# Reading the interface between Skt5p and a helical minibinder

The target is Skt5p, a protein from the fungus Rhizophagus irregularis, and the sequence used here may be just one domain of it.

Target sequence: MCNLGNCYRNGISVKKDYNKAFKLFKQSAEGGYSGGIMMLGYCYNNGIGTKIDKQKAFELYQNAANLGDNVAQNNLALMYEKGDGIAKDIDKAIYWYEKSAKQGYELAKNNLSNLQKKINNL

Starting binder, 89 residues: MKAEDVKSLAKVLLEFLKDHLEKKSPEALEEFEEMIENYEGDDGEELLELLEEFLRDKIEAKGLVDDEDYNNFQTMFAFIRKEIEIEEN

Folding the sequences together gives this model.
């Protein structure tokens, strides 16, 4: 009998789990659920059940962010800050971090503070 | 969110963390694998709590990954917490 630790050690295939997650999030996104749209973008950003596609991830994060998903707003801001899948745009990064932080996402508050410190040191 | 779906997402996160720690921090990977080896349960929510504590206490506190990777790991936890809250309402 295999517990999760033993299954991991015995080389359980990760591809099936990634494909299952991708399908779940794709179905949720097709239903218009902003969290599903955000997580589908996450899958494209990280290659979970699909090939990495940063432009697709950006489009999905933007969609979910516009629907009010605070995690998507933070992730979109990070893409703008780093120029990942889209041209770097610090003003848009600040805008989206602020919206995410205003909705109580603590990581966005920290990211905004750190970005502002970087700007002040330049 | 059903218990089986939570368990499936926990497995995805476990493999995702393993893949990234292997590239970023052999020390963190070793601690991660020891934690998983010692975990004898089969409860997805319990595993997710264990993984979140590990990430905070071992990875963030020790600075073993950069901010972008930490944000990336936290995205799935944030989603799952929101799904559990919605299910309870």
């Amino acid at each position: 009998m295999c517990n999760l630790g033993n299954c991991y050690r015995n080389g359980i295939s990760v591809k099936k789990d990634y494909n299952k997650a991708f399908k779940l999030f794709k179905q949720s996104a097709e239903g218009g659920y902003s969290g599903g749209i955000m997580m589908l973008g996450y899958c494209y950003n990280n290659g979970i059940g699909t090939k990495i596609d940063k432009q697709k991830a950006f489009e999905l994060y933007q969609n979910a962010a516009n629907l009010g998903d605070n995690v998507a707003q933070n992730n979109l801001a990070l893409m703008y800050e780093k120029g990942d899948g889209i041209a770097k745009d610090i003003d848009k990064a600040i805008y989206w971090y602020e919206k995410s932080a205003k909705q109580g996402y603590e990581l966005a508050k920290n990211n905004l503070s750190n970005l502002q410190k970087k700007i002040n040191n330049l | 969110m059903k218990a089986e779906d939570v368990k499936s997402l926990a497995k995805v996160l476990l493999e995702f963390l393993k893949d990234h720690l292997e590239k970023k921090s052999p020390e963190a990977l070793e601690e991660f694998e020891e934690m998983i080896e010692n975990y004898e349960g089969d409860d997805g929510e319990e595993l997710l709590e264990l993984l979140e504590e590990f990430l905070r206490d071992k990875i963030e506190a020790k600075g073993l990954v950069d901010d972008e990777d930490y944000n990336n790991f936290q995205t799935m936890f944030a989603f799952i917490r929101k799904e559990i809250e919605i299910e309870e309402n």

The site is largely helical. It offers greasy side chains such as Phe25, Met39 and Leu107, along with polar ones such as Asp17, Asn46 and Asn74. The binder meets it mainly with helices 1 and 4.

All structures and binding effects here are computed by a model, not measured. Each step makes one or more changes to the template, meaning the best design so far. Changes always refer to binder residues.

## The edges of the site

Step 1 combines Ser8Gly, Lys18Glu, Glu40Lys and Glu68Arg. Lys18 rests on target Tyr8, Glu68 lies near the like-charged target Asp84, Glu40 grazes target Asn3, and Ser8 has no steady partner. Should this variant bind worse than the template?

Result: Yes, it is predicted to bind worse. Arg68 reaches target Lys82, but the binder shifts and helix 1 loses contacts with target Leu4, Tyr8 and Asp17. Glycine may loosen that helix, though no single change can be blamed.

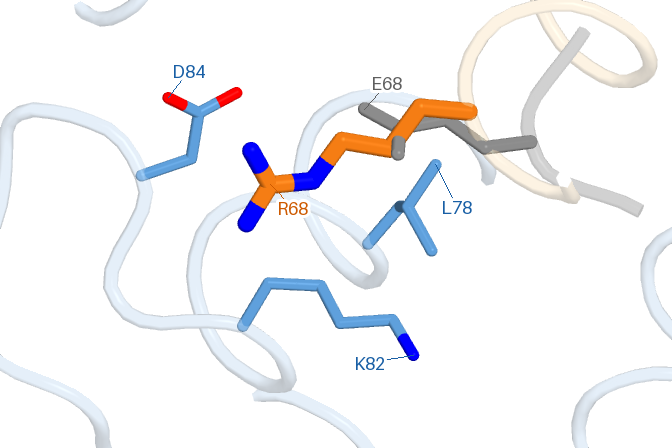
Glu68Arg near target Leu78, Lys82 and Asp84, with the old side chain gray, the new one orange and target residues blue. Dashes in these pictures mark polar contacts in a single prediction; the text counts only contacts that most of the models share.

Step 2 is Glu37Gln, in helix 2, where the glutamate lies against target Arg9. Does the variant bind more tightly?

Result: No, predicted binding is essentially unchanged. Gln37 makes a backbone hydrogen bond to target Arg9, as does binder Ile36. The negative charge seems dispensable.

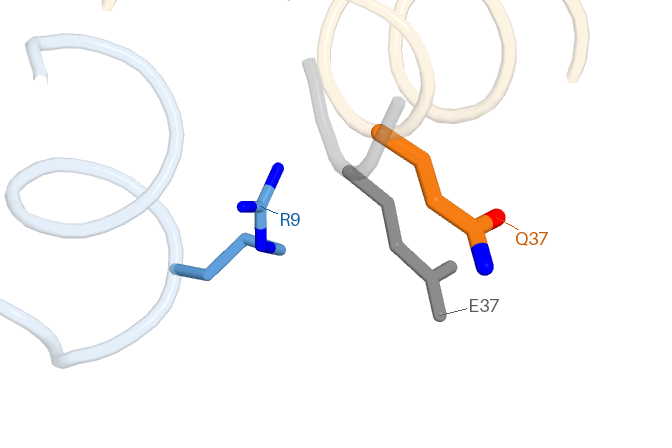
Glu37Gln beside target Arg9.

Step 3 is Ile86Phe, at a position late in helix 4 with no lasting target contact. How does it affect affinity?

Result: Predicted affinity decreases. The ring finds no partner, the binder moves, and helix 1 loses contacts with target Leu4, Tyr8 and Asp17. Local contacts do not explain this distant effect.

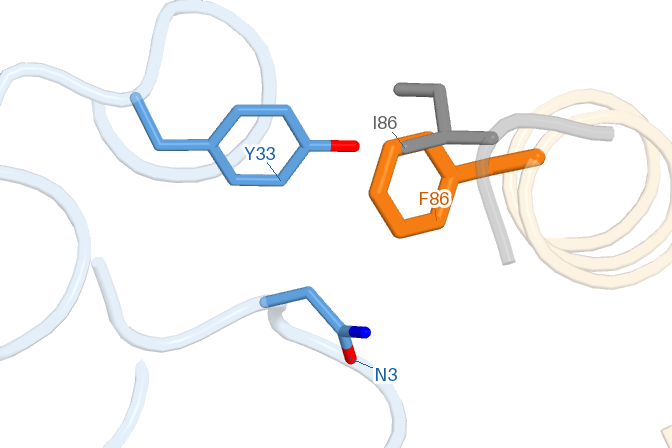
Ile86Phe with target Asn3 and Tyr33.

## The polar residues of helix 4

Step 4 is Asn71Asp. The asparagine hydrogen-bonds to target Asn74 and Asn111 and sits against target Leu78 and Leu107. What does the change do to binding?

Result: It weakens binding in the model. Asp71 keeps both leucine contacts but neither hydrogen bond. An amide can donate and accept hydrogen bonds, whereas a carboxylate only accepts, and its charge is probably unwelcome between leucines.

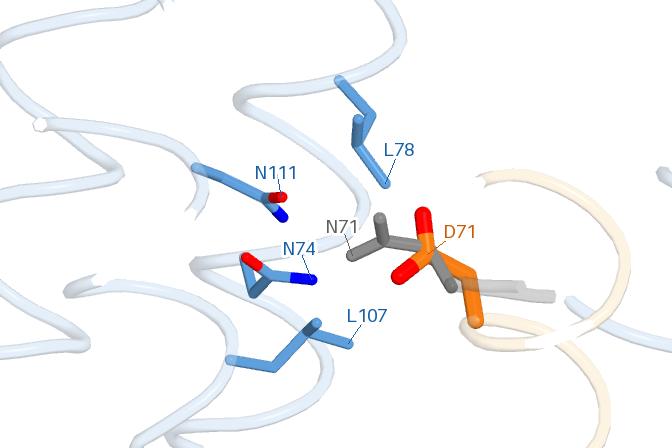
Asn71Asp among target Asn74, Leu78, Leu107 and Asn111.

Step 5 brings Asp19Glu, Glu33Arg and Asn72Asp. Asp19 brushes target Tyr18, Glu33 leans on target Tyr8, and Asn72 hydrogen-bonds to target Asn46 and, through a backbone bond, Tyr42. Would one anticipate weaker binding?

Result: Yes, far weaker binding is predicted, and the model cannot place the binder reliably. A new charge amid the hydrogen bonds at position 72 is a plausible cause, but it is not tested alone.

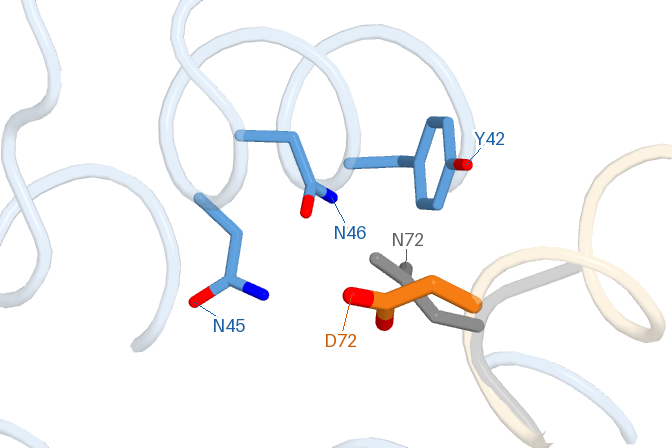
Asn72Asp with target Tyr42, Asn45 and Asn46.

## Around the target's methionines

Step 6 makes Leu14Phe, Ala78Asn and Phe79Tyr. Leu14 skims target Tyr8, Ala78 touches target Val71 and Tyr105, and Phe79 nestles against target Phe25, Gly35, Met38 and Met39. Should these go into affinity maturation?

Result: No, they are predicted to undermine binding. Phe14 meets target Leu4 and Tyr8, and Asn78 hydrogen-bonds to target Tyr105. However, Tyr79 lacks the Met38 contact, and binder Lys82 loses its salt bridge to target Asp69. Extra polarity may suit this greasy patch poorly.

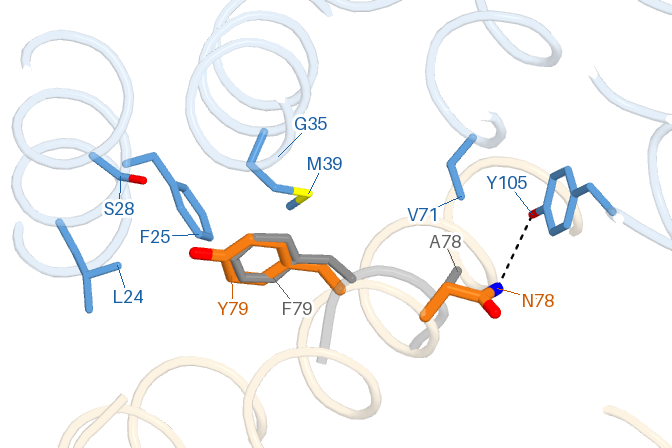
Phe79Tyr and Ala78Asn with target Phe25, Gly35, Met39, Val71 and Tyr105.

Step 7 joins Asp43Ser, Glu68Leu, Asn72His and Thr75Asn. Asp43 has no regular target contact, Glu68 is near target Asp84, and Asn72 bonds to target Tyr42 and Asn46. Thr75 fits against target Met38, Tyr42 and Val71 while hydrogen-bonding to target Asn75. Should this set bind worse than the template?

Result: Yes, far worse by prediction, with no trustworthy docked arrangement. Threonine offers both a methyl group for packing and a hydroxyl for bonding, a pairing asparagine may fail to replace. The other changes could also contribute.

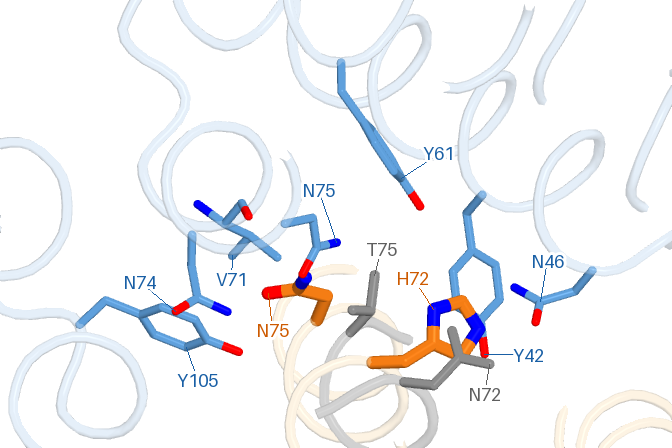
Thr75Asn and Asn72His, overlaid on the template's pose, with target Tyr42, Asn46, Val71 and Asn75.

Step 8 takes Glu37Gln, Glu40Arg and Phe79Leu. Glu37 touches target Arg9, Glu40 is just within reach of target Asn3, and Phe79 covers target Phe25, Gly35 and both nearby methionines. Does the variant bind more tightly?

Result: No, predicted binding is much weaker, and the model settles on no convincing complex. Glu37Gln is neutral alone, so suspicion falls on the other two. Leucine may fill less of the hollow over target Gly35 than a flat ring does.

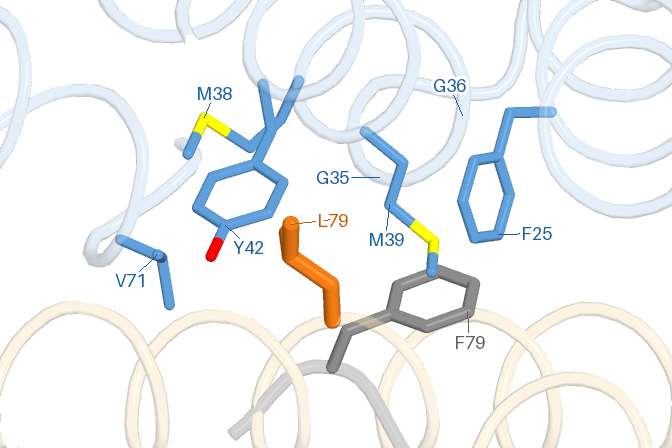
Phe79Leu with target Phe25, Gly35, Met38 and Met39.

Step 9 combines Leu9Tyr, Glu37Arg and Thr75Arg. Leu9 contacts target Phe25, Glu37 contacts target Arg9, and Thr75 sits among target Met38, Tyr42, Val71 and Asn75. What is the effect on affinity?

Result: Predicted affinity falls sharply, leaving the binder's placement uncertain. Tyrosine and arginine may crowd the packing at positions 9 and 75, while Arg37 would face another positive charge. These effects cannot be separated.

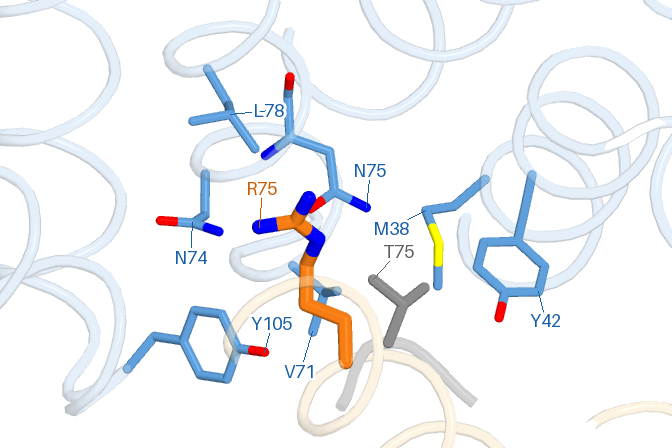
Thr75Arg, overlaid on the template's pose, with target Met38, Tyr42, Val71 and Asn75.

## The patches around target Tyr42 and Leu107

Step 10 is Phe16Leu, in helix 1. The phenylalanine lies on target Asn46 and Ile48 and has a backbone hydrogen bond to target Tyr18. What does this do to binding?

Result: It strengthens predicted binding, and the variant becomes the template. Leu16 keeps the backbone bond and the Asn46 contact. Binder Val12 takes over target Ile48, and binder Glu15 reaches target Tyr18. The smaller side chain probably lets helix 1 settle better, despite lost contacts at binder Ile36 and Ala78.

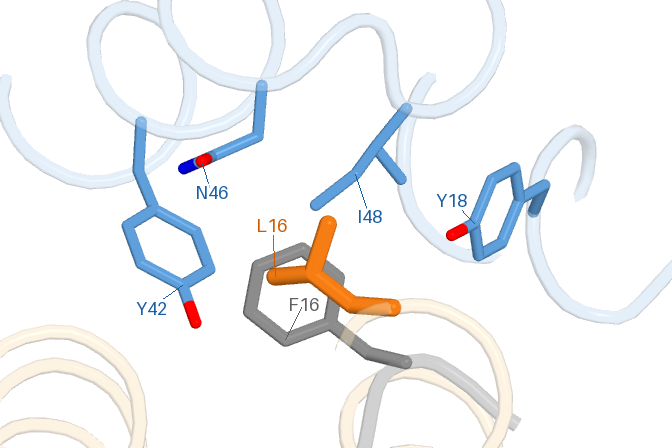
Phe16Leu with target Tyr18, Tyr42, Asn46 and Ile48.

Step 11 is Gln74Tyr, where the glutamine rests on target Leu107. Would one expect this variant to bind less well?

Result: Yes, weaker binding is expected. Tyr74 still touches target Leu107, and binder Leu16 gains target Ile48, so the contacts leave the loss unexplained. The larger ring finds no additional partner.

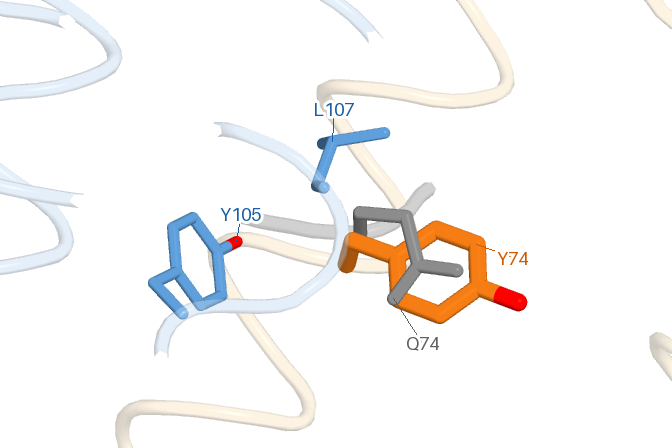
Gln74Tyr beside target Tyr105 and Leu107.

Step 12 makes Ser8Thr, Lys11Arg, Val65Leu and Asn72His. In this template, Ser8 hydrogen-bonds to target Asp17 and Lys11 lies against it. Val65 has no stable target contact, and Asn72 bonds to target Tyr42 and Asn46. Should this set go into affinity maturation?

Result: Yes, it boosts predicted binding, and all four changes enter the template. Thr8 touches target Asp17 and Lys20, Arg11 forms a salt bridge with Asp17, and Leu65 stays clear of the target. His72 rests on and hydrogen-bonds to target Tyr42, giving up Asn46.

The salt bridge is an appealing explanation, but the credit belongs to the group. Histidine is evidently acceptable at 72 here, which suggests that step 7's trouble lies in its other changes or its different template.

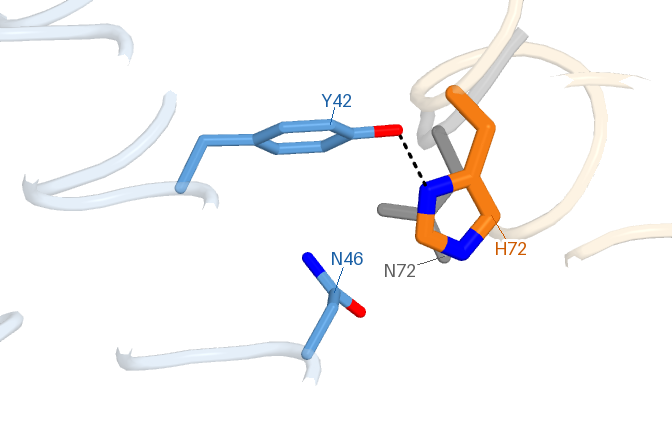
Asn72His with target Tyr42 and Asn46.

## Along helix 1

Step 13 is Glu15Asp. The glutamate lies across target Val14 and Tyr18. Should the shorter acid bind worse than the template?

Result: No, it is predicted to bind about the same, and the template stays. Asp15 keeps both contacts and adds a hydrogen bond to target Tyr18. An extra bond may bring little when water could satisfy the same groups.

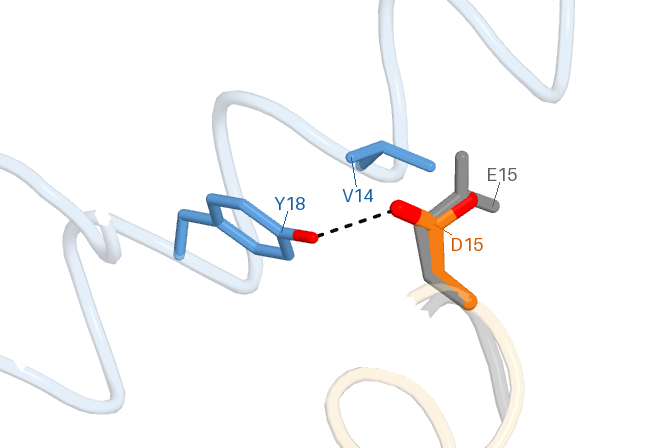
Glu15Asp with target Val14 and Tyr18.

Step 14 is Leu14Lys, at a position now without a steady target partner. Does the variant bind more tightly?

Result: No, computed binding is essentially unchanged, so Leu14 stays. Lysine makes no lasting contact either, which probably explains why such different chemistry is tolerated.

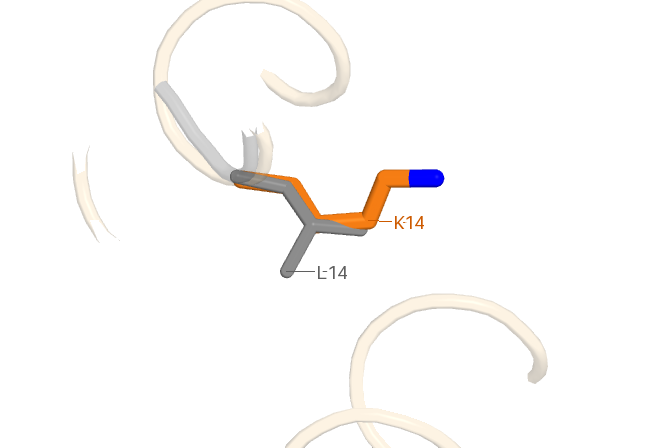
Leu14Lys, with no target residue close enough to draw.

Step 15 combines Asp5Lys, Leu9Arg and Ile86Val. Asp5 touches target Leu24, Leu9 tucks against target Ala21, Leu24 and Phe25, and Ile86 now rests on target Tyr33. How does affinity respond?

Result: Predicted affinity drops steeply. All three positions lose their contacts and the binder shifts, also separating binder Thr75 from target Met39 and binder Phe79 from target Ser28. Arginine on Leu9's hydrophobic patch is the likeliest cause, though it is not isolated.

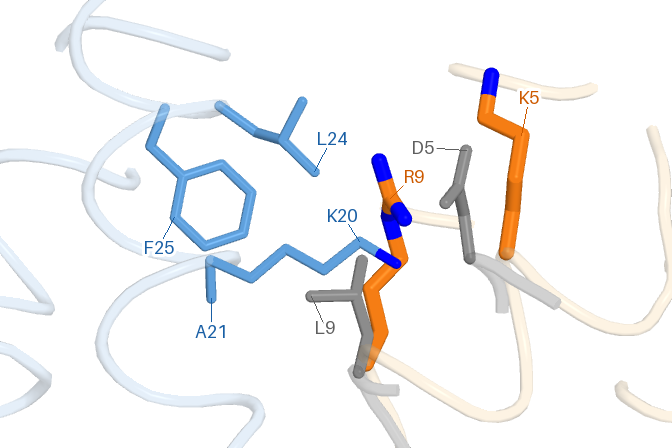
Leu9Arg and Asp5Lys with target Lys20, Ala21, Leu24 and Phe25.

Step 16 is Arg11Asp. The arginine lies against target Asp17 and forms a salt bridge with it. What does the change do to binding?

Result: It weakens predicted binding. Asp11 puts a negative charge next to target Asp17, and binder Val12, Leu16 and Thr75 each lose a contact. Binder His72 gains a bond to target Asn46, apparently too little to offset swapping attraction for repulsion.

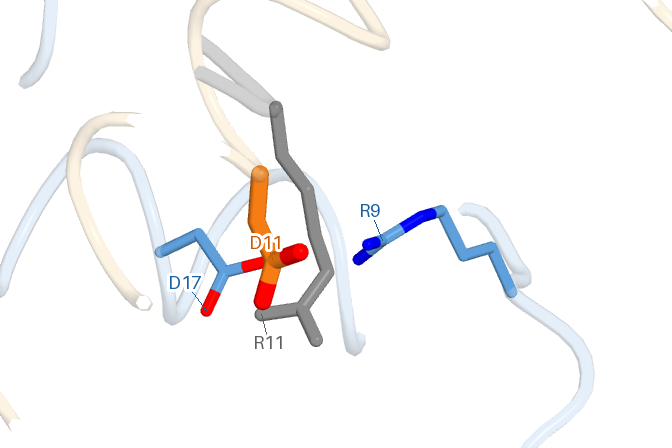
Arg11Asp with target Arg9 and Asp17.

## The flanks of helix 4

Step 17 brings Leu14Lys, Gln74Glu and Glu83Gln. Leu14 has no settled target contact, Gln74 touches target Leu107, and Glu83 hydrogen-bonds to target Ser28 while lying on target Tyr33. Would one anticipate weaker binding?

Result: No, better binding is predicted, and all three changes join the template. Lys14 remains free, Glu74 keeps target Leu107, and Gln83 keeps the Ser28 bond but leaves Tyr33. Since Leu14Lys is neutral alone, the gain probably involves 74, 83 or both. The contacts do not show why, although removing a charge beside target Ser28 might help.

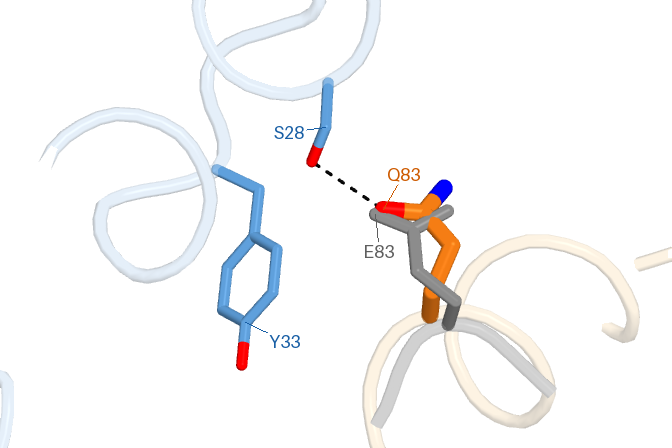
Glu83Gln with target Ser28 and Tyr33.

Step 18 is Glu68Ser. In this template the glutamate has no persistent target contact. Should the change go into affinity maturation?

Result: It is optional, since predicted binding seems unaffected, and the template keeps Glu68. Serine also finds no partner, so the position appears to matter little in this pose.

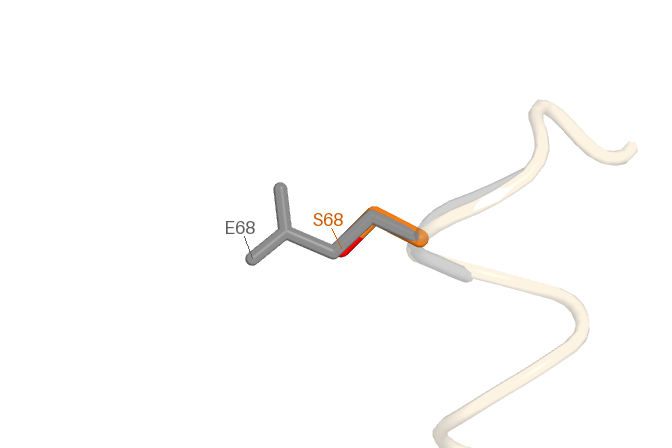
Glu68Ser, with no target residue near enough to draw.

## The whole interface

The best design comes from step 17 and carries Ser8Thr, Lys11Arg, Leu14Lys, Phe16Leu, Val65Leu, Asn72His, Gln74Glu and Glu83Gln. It is predicted to bind far better than the start, with a confidently modelled interface.

Final binder: MKAEDVKTLARVLKELLKDHLEKKSPEALEEFEEMIENYEGDDGEELLELLEEFLRDKIEAKGLLDDEDYNHFETMFAFIRKQIEIEEN

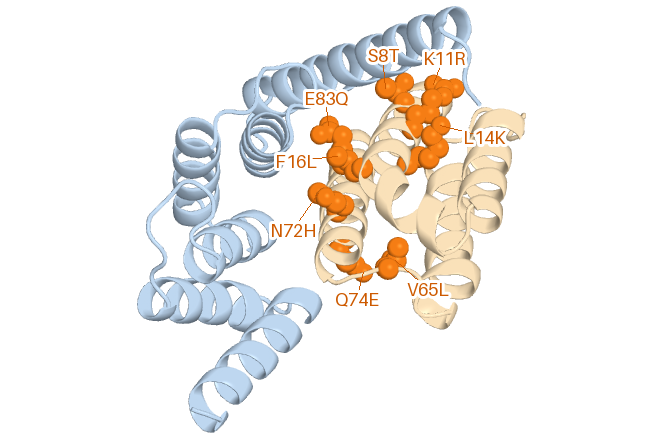
The final complex, with the target pale blue, the binder pale orange and side chains that differ from the start as orange spheres.

## What Skt5p wants from a binder

On binder helix 1, the predictions favor moderately sized hydrophobic residues: Leu9 against target Ala21, Leu24 and Phe25, and Val12 and Leu16 against target Ile48. Position 11 suits a positive side chain facing target Asp17. Position 15 accepts either acid, and position 14 accepts leucine or lysine.

On binder helix 4, they favor keeping Thr75, Met76 and Phe79 over the patch around target Met39. The evidence for Thr75 and Phe79 comes from grouped changes, and Met76 is untested. Nearby, the preferred design has a neutral amide at 71 for target Asn74 and Asn75, histidine at 72 for target Tyr42, glutamate at 74 beside target Leu107, and glutamine at 83 for target Ser28.

The predictions argue against aspartate at binder positions 11 and 71, and against the aromatic replacements tried at 74 and 86. More tentatively, they discourage large or charged residues at 9 and 75, and any trade of Phe79 for leucine or tyrosine.